The surface this antibody Fv covers is mostly a set of beta strands, where histidines and aromatic side chains lie among arginines and glutamates, with loops at the edges. It belongs to the ribosomal processing cysteine protease Prp from Spirochaetia. All structures and binding effects described here are computed, not measured.

Target sequence: MLGTSSGSSKAAGGRDQELIEVHFWTDDNRRVRAIHISGHAGLSSKGSDVLCAAVSALTYTLRDGIQEILNKQTRSSQEEGDFFLELKSEGDAGTELIFSTVLHTLNKLSRQYPDRLQIRRKEDGA

Starting Fv: VH: QITLKESGPTLVKPTQTLTLTCTVSGFSLTDYEVHWIRQPPGKALEWLGVIRIRGNTSYNAAFMSRLTITKDNSKNQVVLTMNNMDPVDTATYYCARYVELRGAFDYWGQGTLVTVSS VL: DIQMTQSPSSLSASVGDRVTITCKASQDIQDQLAWYQQKPGKAPKLLIYDASKRYTGVPDRFSGSGYGTDFTFTISSLQPEDIATYFCQQGYKLPHTFGQGTKLEIK

Modelled complex:
Amino acid sequence: MLGTSSGSSKAAGGRDQELIEVHFWTDDNRRVRAIHISGHAGLSSKGSDVLCAAVSALTYTLRDGIQEILNKQTRSSQEEGDFFLELKSEGDAGTELIFSTVLHTLNKLSRQYPDRLQIRRKEDGA
Amino acid sequence: QITLKESGPTLVKPTQTLTLTCTVSGFSLTDYEVHWIRQPPGKALEWLGVIRIRGNTSYNAAFMSRLTITKDNSKNQVVLTMNNMDPVDTATYYCARYVELRGAFDYWGQGTLVTVSS
Amino acid sequence: DIQMTQSPSSLSASVGDRVTITCKASQDIQDQLAWYQQKPGKAPKLLIYDASKRYTGVPDRFSGSGYGTDFTFTISSLQPEDIATYFCQQGYKLPHTFGQGTKLEIK
């Protein structure tokens, strides 16, 4: 006689984490010089959809502000759920205004969704 | 001292599942990603995939249906599982530490040659 | 996927020679390119990142240059211990991809 108590389908390999990570690096003057925003959206909760949309909008705002409004040269890449941007030259008051505004808003979101969004300053690894 | 070391079987029969363990020392898996890369004999290195700091994964589309990467931060281990092995999967398998800011790999394990044959 | 094409496939040079290896990306990767040295039976070692920056402890005779799609790796004065295979790698996007390698021998 066979039991029928299991009913969940198997998750695909490499299951999504509902954590969005914001990593940033600063120069010797404590100005932001690089940022990496990563994490696929979670598939399941209403909160995760809204948060992913908010983070995506802030990501585009940051990129456009640095690259198009301030016309700064950058090293950058973007693919689904993975954005990287590094200034090629020393930061200035304009770049700090954009970075600090976006990071300020991300920090507010992180306090509202601490299990879904984390922000960390990183040390240079190379 | 930063080290990575791959361990597991060196001979696998076709259709079997390969499991390799990368054991790291001198850094934390909560601070650095470890990626899996292989090198078939006489061919270029091929990136396989990564488990990120928070536990989500990215896989090379060419291997995605057969790969699973997991980790245990407390044991300093990253585990590669690859299903349905074929003789073309014969390669030296490496784990390597990723330098996020640079898009490069600064420390590599010595590698382990995995031969797939009957 | 971004294809990385390296040339030459093999190279012989004398001690003291300037050696040049090239790497071409199939699309713009800016300066997100690394160079590695791999000696027989050993793991790769990172030499150059960001196309031109030497990794910690790498001798000054190793250098890199380039931007966009065309990259060059140079050994200014070849030493006996430089016998190895050299690879480029793009760090611009996943999957990270590698050149097929250049085997360097000394005559």

Numbering runs sequentially along each chain and follows no antibody scheme. Binder residues are labelled heavy-chain or light-chain, and unlabelled residues belong to the target. Each variant is made from the best design so far, called the parent sequence, and compared with it.

The first variant changes heavy-chain isoleucine 53 to arginine and light-chain aspartate 50 to tryptophan. The isoleucine only grazes Lys122, while the aspartate forms a salt bridge with Arg75 and sits near the similarly charged Glu86. The predicted effect is negative, and the Fv cannot be placed reliably. Losing the salt bridge could be responsible, as could putting a positive charge near Lys122.

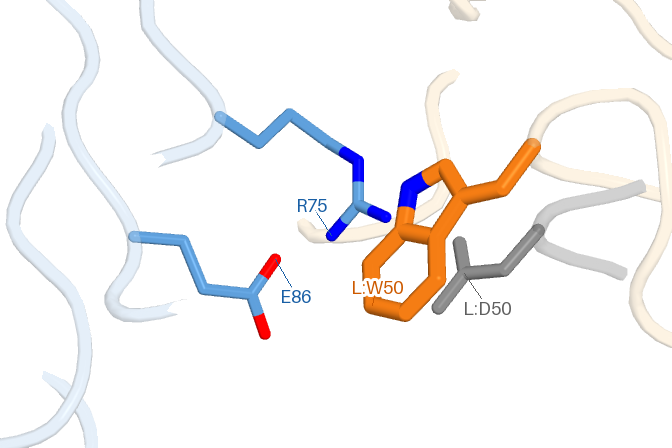
Light-chain aspartate 50 to tryptophan beside Arg75 and Glu86, with the old side chain gray, the new one orange and target residues blue. Dashes in these pictures mark polar contacts in a single prediction; the text counts only contacts that most of the models share.

Next, heavy-chain arginine 54 to methionine is paired with heavy-chain arginine 102 to glycine. The first arginine rests against Leu19 and Glu21 and hydrogen-bonds through its backbone to Gln17. The second forms salt bridges with Glu86 and Asp124, close to Arg33 and Arg75. Predicted affinity decreases sharply, and no dependable binding geometry emerges. The missing salt bridges are a plausible cause, though this variant cannot separate the two mutations.

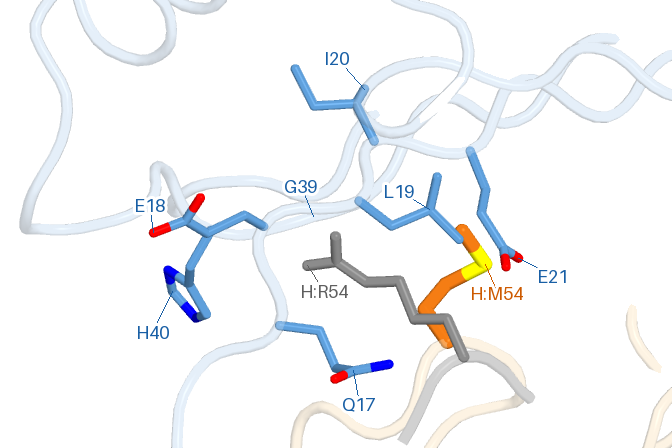
Heavy-chain arginine 54 to methionine, overlaid on the parent pose near Gln17, Leu19 and Glu21.

Light-chain glutamine 32 to glutamate alters a CDR-L1 residue that lies against Arg75. This is expected to reduce affinity greatly, and the pose becomes uncertain. An acid beside an arginine looks attractive, but light-chain Asp31 and Asp50 already pair with Arg75. Another carboxylate may repel them, or be costly to strip of water near Phe84.

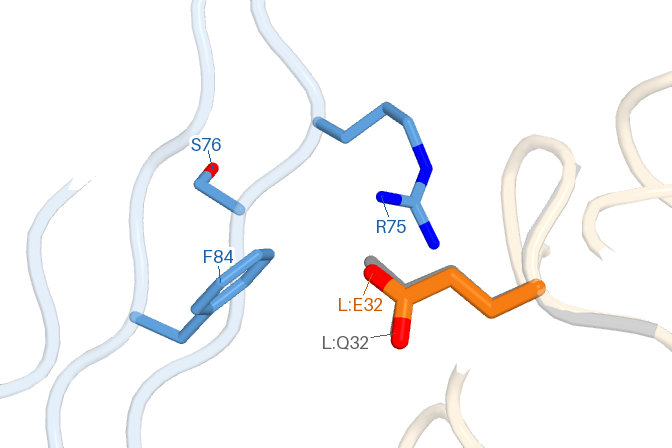
Light-chain glutamine 32 to glutamate, overlaid on the parent pose with Arg75, Ser76 and Phe84.

Another variant combines heavy-chain asparagine 56 to serine with light-chain leucine 94 to serine. The asparagine contacts Gln17, and the leucine just brushes Glu79. Predicted affinity increases, so both mutations enter the parent sequence. Heavy-chain Ser56 touches Leu19 and hydrogen-bonds to Glu21 through both side chain and backbone, while the backbone of light-chain Ser94 bonds to Glu79. Heavy-chain Tyr32 also gains contact with Ala126. Smaller side chains may let the loops approach these glutamates, but neither serine can be credited alone.

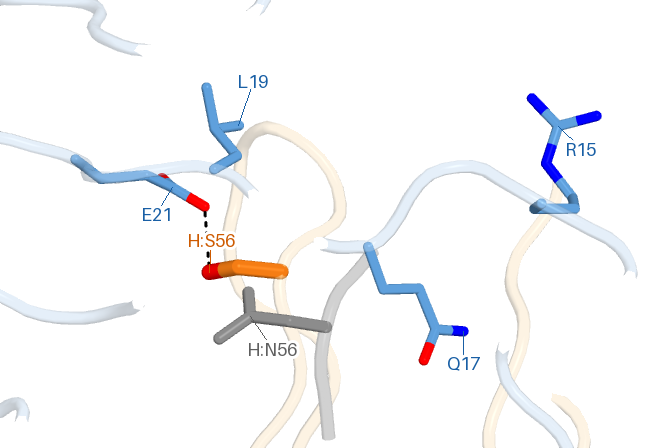
Heavy-chain asparagine 56 to serine, with Arg15, Gln17, Leu19 and Glu21.

The same positions then change again, heavy-chain serine 56 to isoleucine and light-chain serine 94 to isoleucine, replacing the partners of Glu21 and Glu79. The predicted effect is negative, and the serines stay. In a shifted pose, heavy-chain Ile56 still meets Leu19 but makes no bonds to Glu21, and light-chain Ile94 leaves Glu79 for Gly3 and Ser6. Branched hydrocarbon seems a poor trade for the glutamate hydrogen bonds.

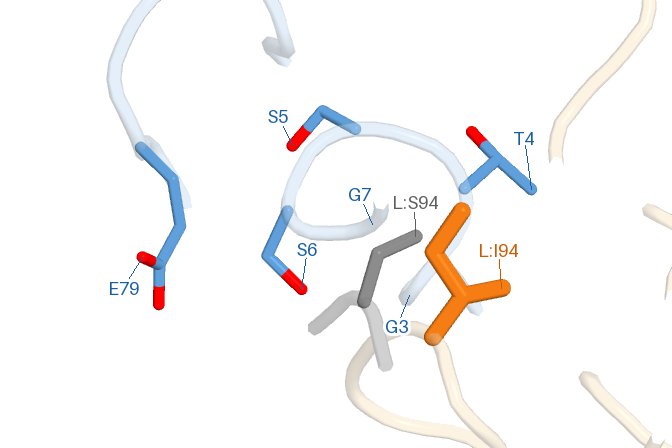
Light-chain serine 94 to isoleucine, with Gly3 through Gly7 and Glu79.

Heavy-chain serine 56 to phenylalanine changes only the residue facing Leu19 and Glu21. A large decrease in predicted affinity follows, with no trustworthy pose. The ring cannot replace the hydroxyl's hydrogen bond and is probably too bulky, which fits a preference for a small polar residue here.

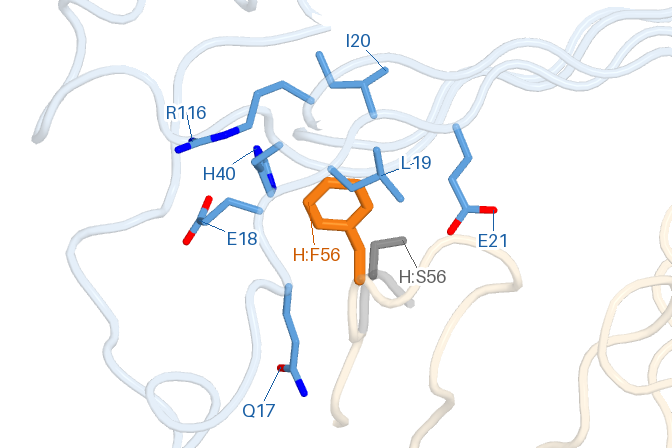
Heavy-chain serine 56 to phenylalanine, overlaid on the parent pose near Gln17, Leu19 and Glu21.

In CDR-H1, heavy-chain aspartate 31 to tyrosine replaces a salt-bridge partner of Arg120. Predicted affinity is essentially unchanged, and the parent sequence keeps its aspartate. The tyrosine lies along Arg120 and Lys122, bonds through its backbone to Lys122, and hydrogen-bonds to the backbone of Glu123. These contacts apparently make up for the lost charge pair without exceeding it.

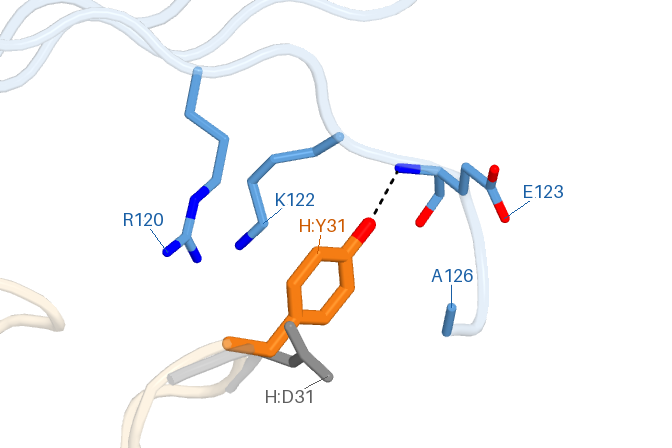
Heavy-chain aspartate 31 to tyrosine, with Arg120, Lys122, Glu123 and Ala126.

Light-chain lysine 93 to glutamine changes a CDR-L3 side chain that leans on Glu79. The predicted effect is strongly negative. The glutamine finds no lasting contact and the Fv shifts, giving light-chain Asp31 a salt bridge with Lys88 but separating heavy-chain Tyr32 from Ala126. The long, positive lysine may help orient the light chain beside the acidic Glu79.

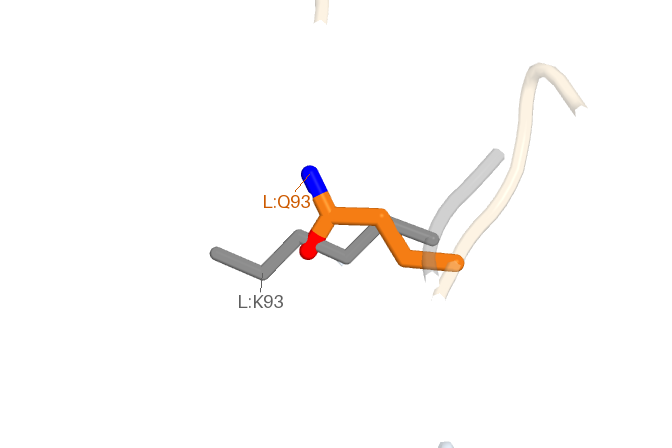
Light-chain lysine 93 to glutamine, with the parent Fv overlaid on the variant's pose and no target residue near enough to draw.

Heavy-chain arginine 102 to glycine now appears alone. In the current parent sequence, this arginine pairs with Glu86 while lying near Arg33 and Arg75. The mutation is expected to reduce affinity severely, and the model settles on no clear pose. The salt bridge likely outweighs the nearby repulsion, and glycine may also loosen CDR-H3. This mutation could by itself account for the earlier double arginine result.

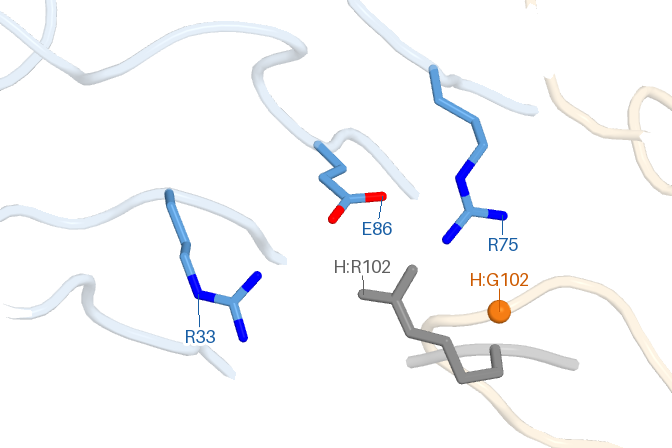
Heavy-chain arginine 102 to glycine, with Arg33, Arg75 and Glu86.

Heavy-chain arginine 54 to asparagine revisits the other arginine, which now contacts Leu19, Glu21 and Gln118, hydrogen-bonds to the latter two, and sits near Arg120. Predicted affinity decreases. The asparagine still touches Leu19 and bonds to Glu21, but the Gln118 contact disappears and the pose moves. Arginine's reach appears to be worth the cost of a positive neighbour.

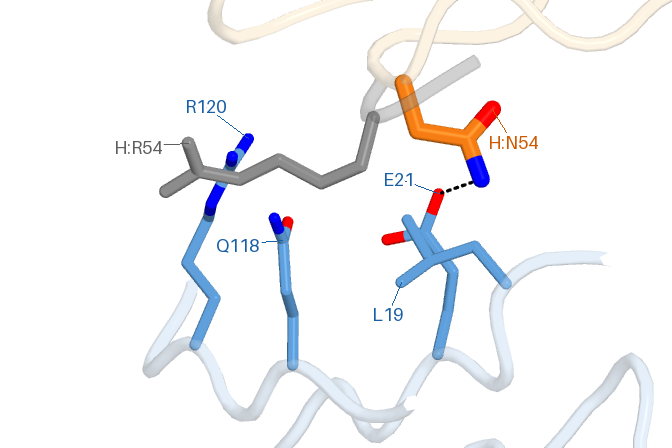
Heavy-chain arginine 54 to asparagine, with Leu19, Glu21, Gln118 and Arg120.

Light-chain glutamine 32 to phenylalanine replaces a residue that by now only skims Arg75, Ser76 and Ser77. Predicted affinity increases greatly, and the mutation joins the parent sequence. The ring settles against Arg75, Ser76 and Phe84, and the backbone of heavy-chain Asp31 gains a hydrogen bond to Lys122. A flat aromatic face can cover both an arginine and another ring. Together with the glutamate result, this suggests that the site favors nonpolar contact over additional negative charge.

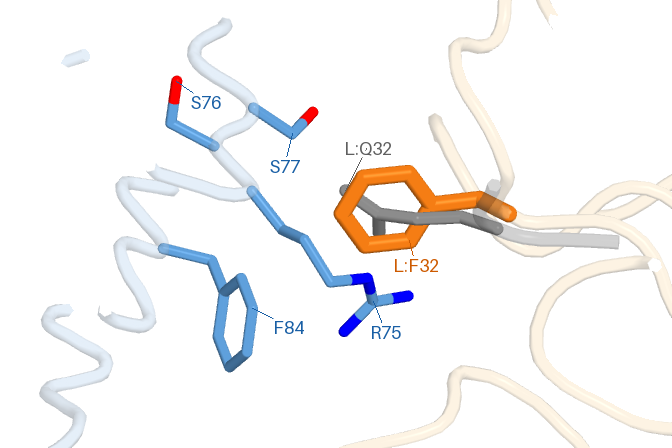
Light-chain glutamine 32 to phenylalanine, with Arg75, Ser76, Ser77 and Phe84.

Heavy-chain threonine 30 to glycine alters a residue whose backbone hydrogen-bonds to Arg120. The predicted effect is about neutral, and threonine is retained. Although the pose shifts, glycine makes the same bond, so the side chain probably contributes little.

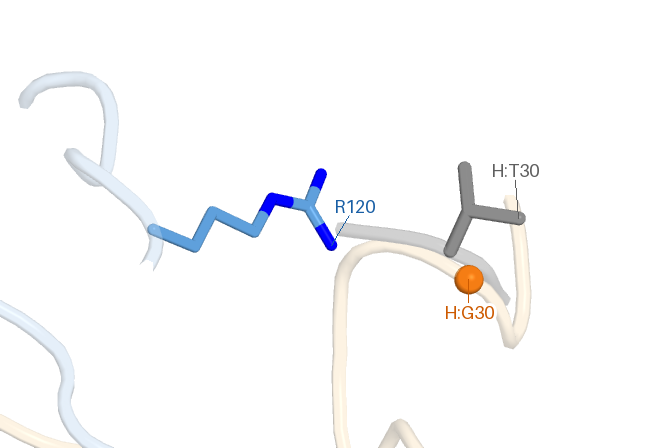
Heavy-chain threonine 30 to glycine, beside Arg120.

Light-chain glutamine 30 to tyrosine comes together with light-chain aspartate 50 to tryptophan. The glutamine bonds to the backbone of Ser76, and the aspartate pairs with Arg75. This variant is expected to reduce affinity substantially, and its placement is too uncertain to assign contacts. Two large rings may crowd the Arg75 region while removing polar bonds. The tryptophan has now appeared in two unfavorable variants, though never alone.

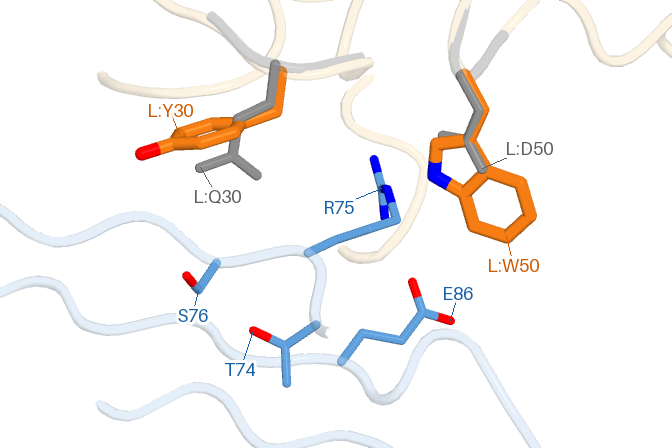
Light-chain glutamine 30 to tyrosine and aspartate 50 to tryptophan, overlaid on the parent pose with Thr74, Arg75, Ser76 and Glu86.

Heavy-chain glutamate 100 to leucine is combined with light-chain serine 94 to glutamine. The glutamate lies against Trp25, hydrogen-bonds to His23 and His36, and forms a salt bridge with Lys122. The serine's backbone bonds to Glu79. Predicted affinity decreases steeply. Light-chain Gln94 preserves that bond, while heavy-chain Leu100 touches Trp25 and His36 and makes a backbone-to-backbone bond with Ala126. The histidine hydrogen bonds and the salt bridge are gone, which likely explains part of the loss.

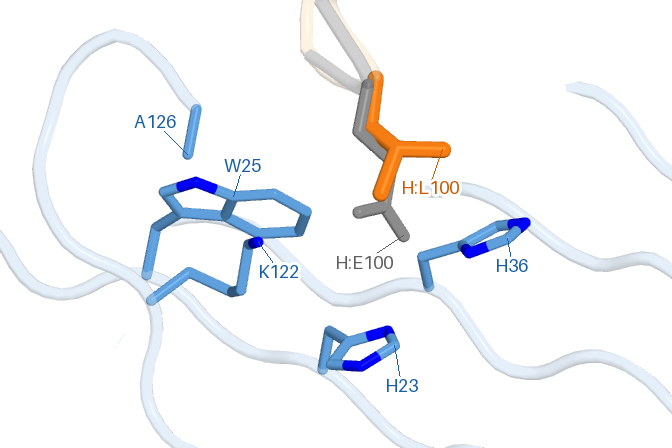
Heavy-chain glutamate 100 to leucine in the double variant, with His23, Trp25, His36, Lys122 and Ala126.

Heavy-chain glutamate 100 to leucine is then made by itself, again replacing the partner of both histidines and Lys122. The predicted effect is negative, though less so than for the pair. Leucine contacts His23, Trp25 and His36 and makes the backbone bond with Ala126, but the pose shifts and heavy-chain Leu101 loses its backbone bond to Arg75. Nonpolar contact seems unable to replace the carboxylate's interactions. The comparison also suggests that light-chain Gln94 adds a cost in the pair, which its contacts do not explain.

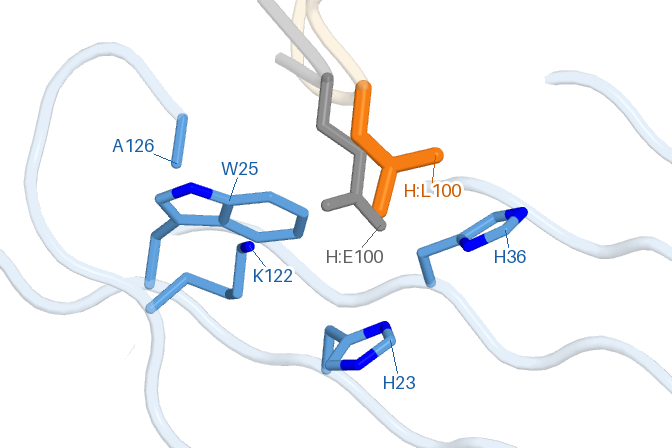
Heavy-chain glutamate 100 to leucine alone, with His23, Trp25, His36, Lys122 and Ala126.

The best design overall carries heavy-chain asparagine 56 to serine, light-chain leucine 94 to serine and light-chain glutamine 32 to phenylalanine. Its predicted affinity is far above that of the starting Fv, and its interface is modelled with confidence.

Final Fv: VH: QITLKESGPTLVKPTQTLTLTCTVSGFSLTDYEVHWIRQPPGKALEWLGVIRIRGSTSYNAAFMSRLTITKDNSKNQVVLTMNNMDPVDTATYYCARYVELRGAFDYWGQGTLVTVSS VL: DIQMTQSPSSLSASVGDRVTITCKASQDIQDFLAWYQQKPGKAPKLLIYDASKRYTGVPDRFSGSGYGTDFTFTISSLQPEDIATYFCQQGYKSPHTFGQGTKLEIK

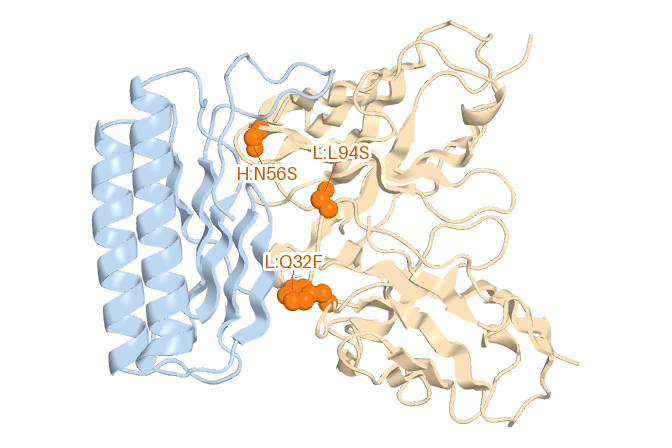
The final complex, with the target pale blue, the Fv pale orange and side chains that differ from the start as orange spheres.

Against this surface, the predictions favor a charged CDR-H3, with heavy-chain Glu100 facing His23, His36 and Lys122, and heavy-chain Arg102 facing Glu86. They favor an aromatic ring at light-chain position 32 against Arg75 and Phe84, and long, positive side chains at heavy-chain position 54 and light-chain position 93, reaching Gln118 and Glu79 respectively. Serines at heavy-chain position 56 and light-chain position 94 are favored as a pair. Keeping light-chain Gln30 and Asp50 also looks sensible, though that evidence comes only from double mutations. Heavy-chain positions 30 and 31 tolerate the substitutions tried.

The predictions disfavor an acid at light-chain position 32, bulky hydrophobic residues at heavy-chain position 56, and neutral replacements for the charged residues of CDR-H3. Added nonpolar surface is expected to enhance affinity where it fills a loose contact, but generally not where it displaces an established salt bridge or hydrogen bond.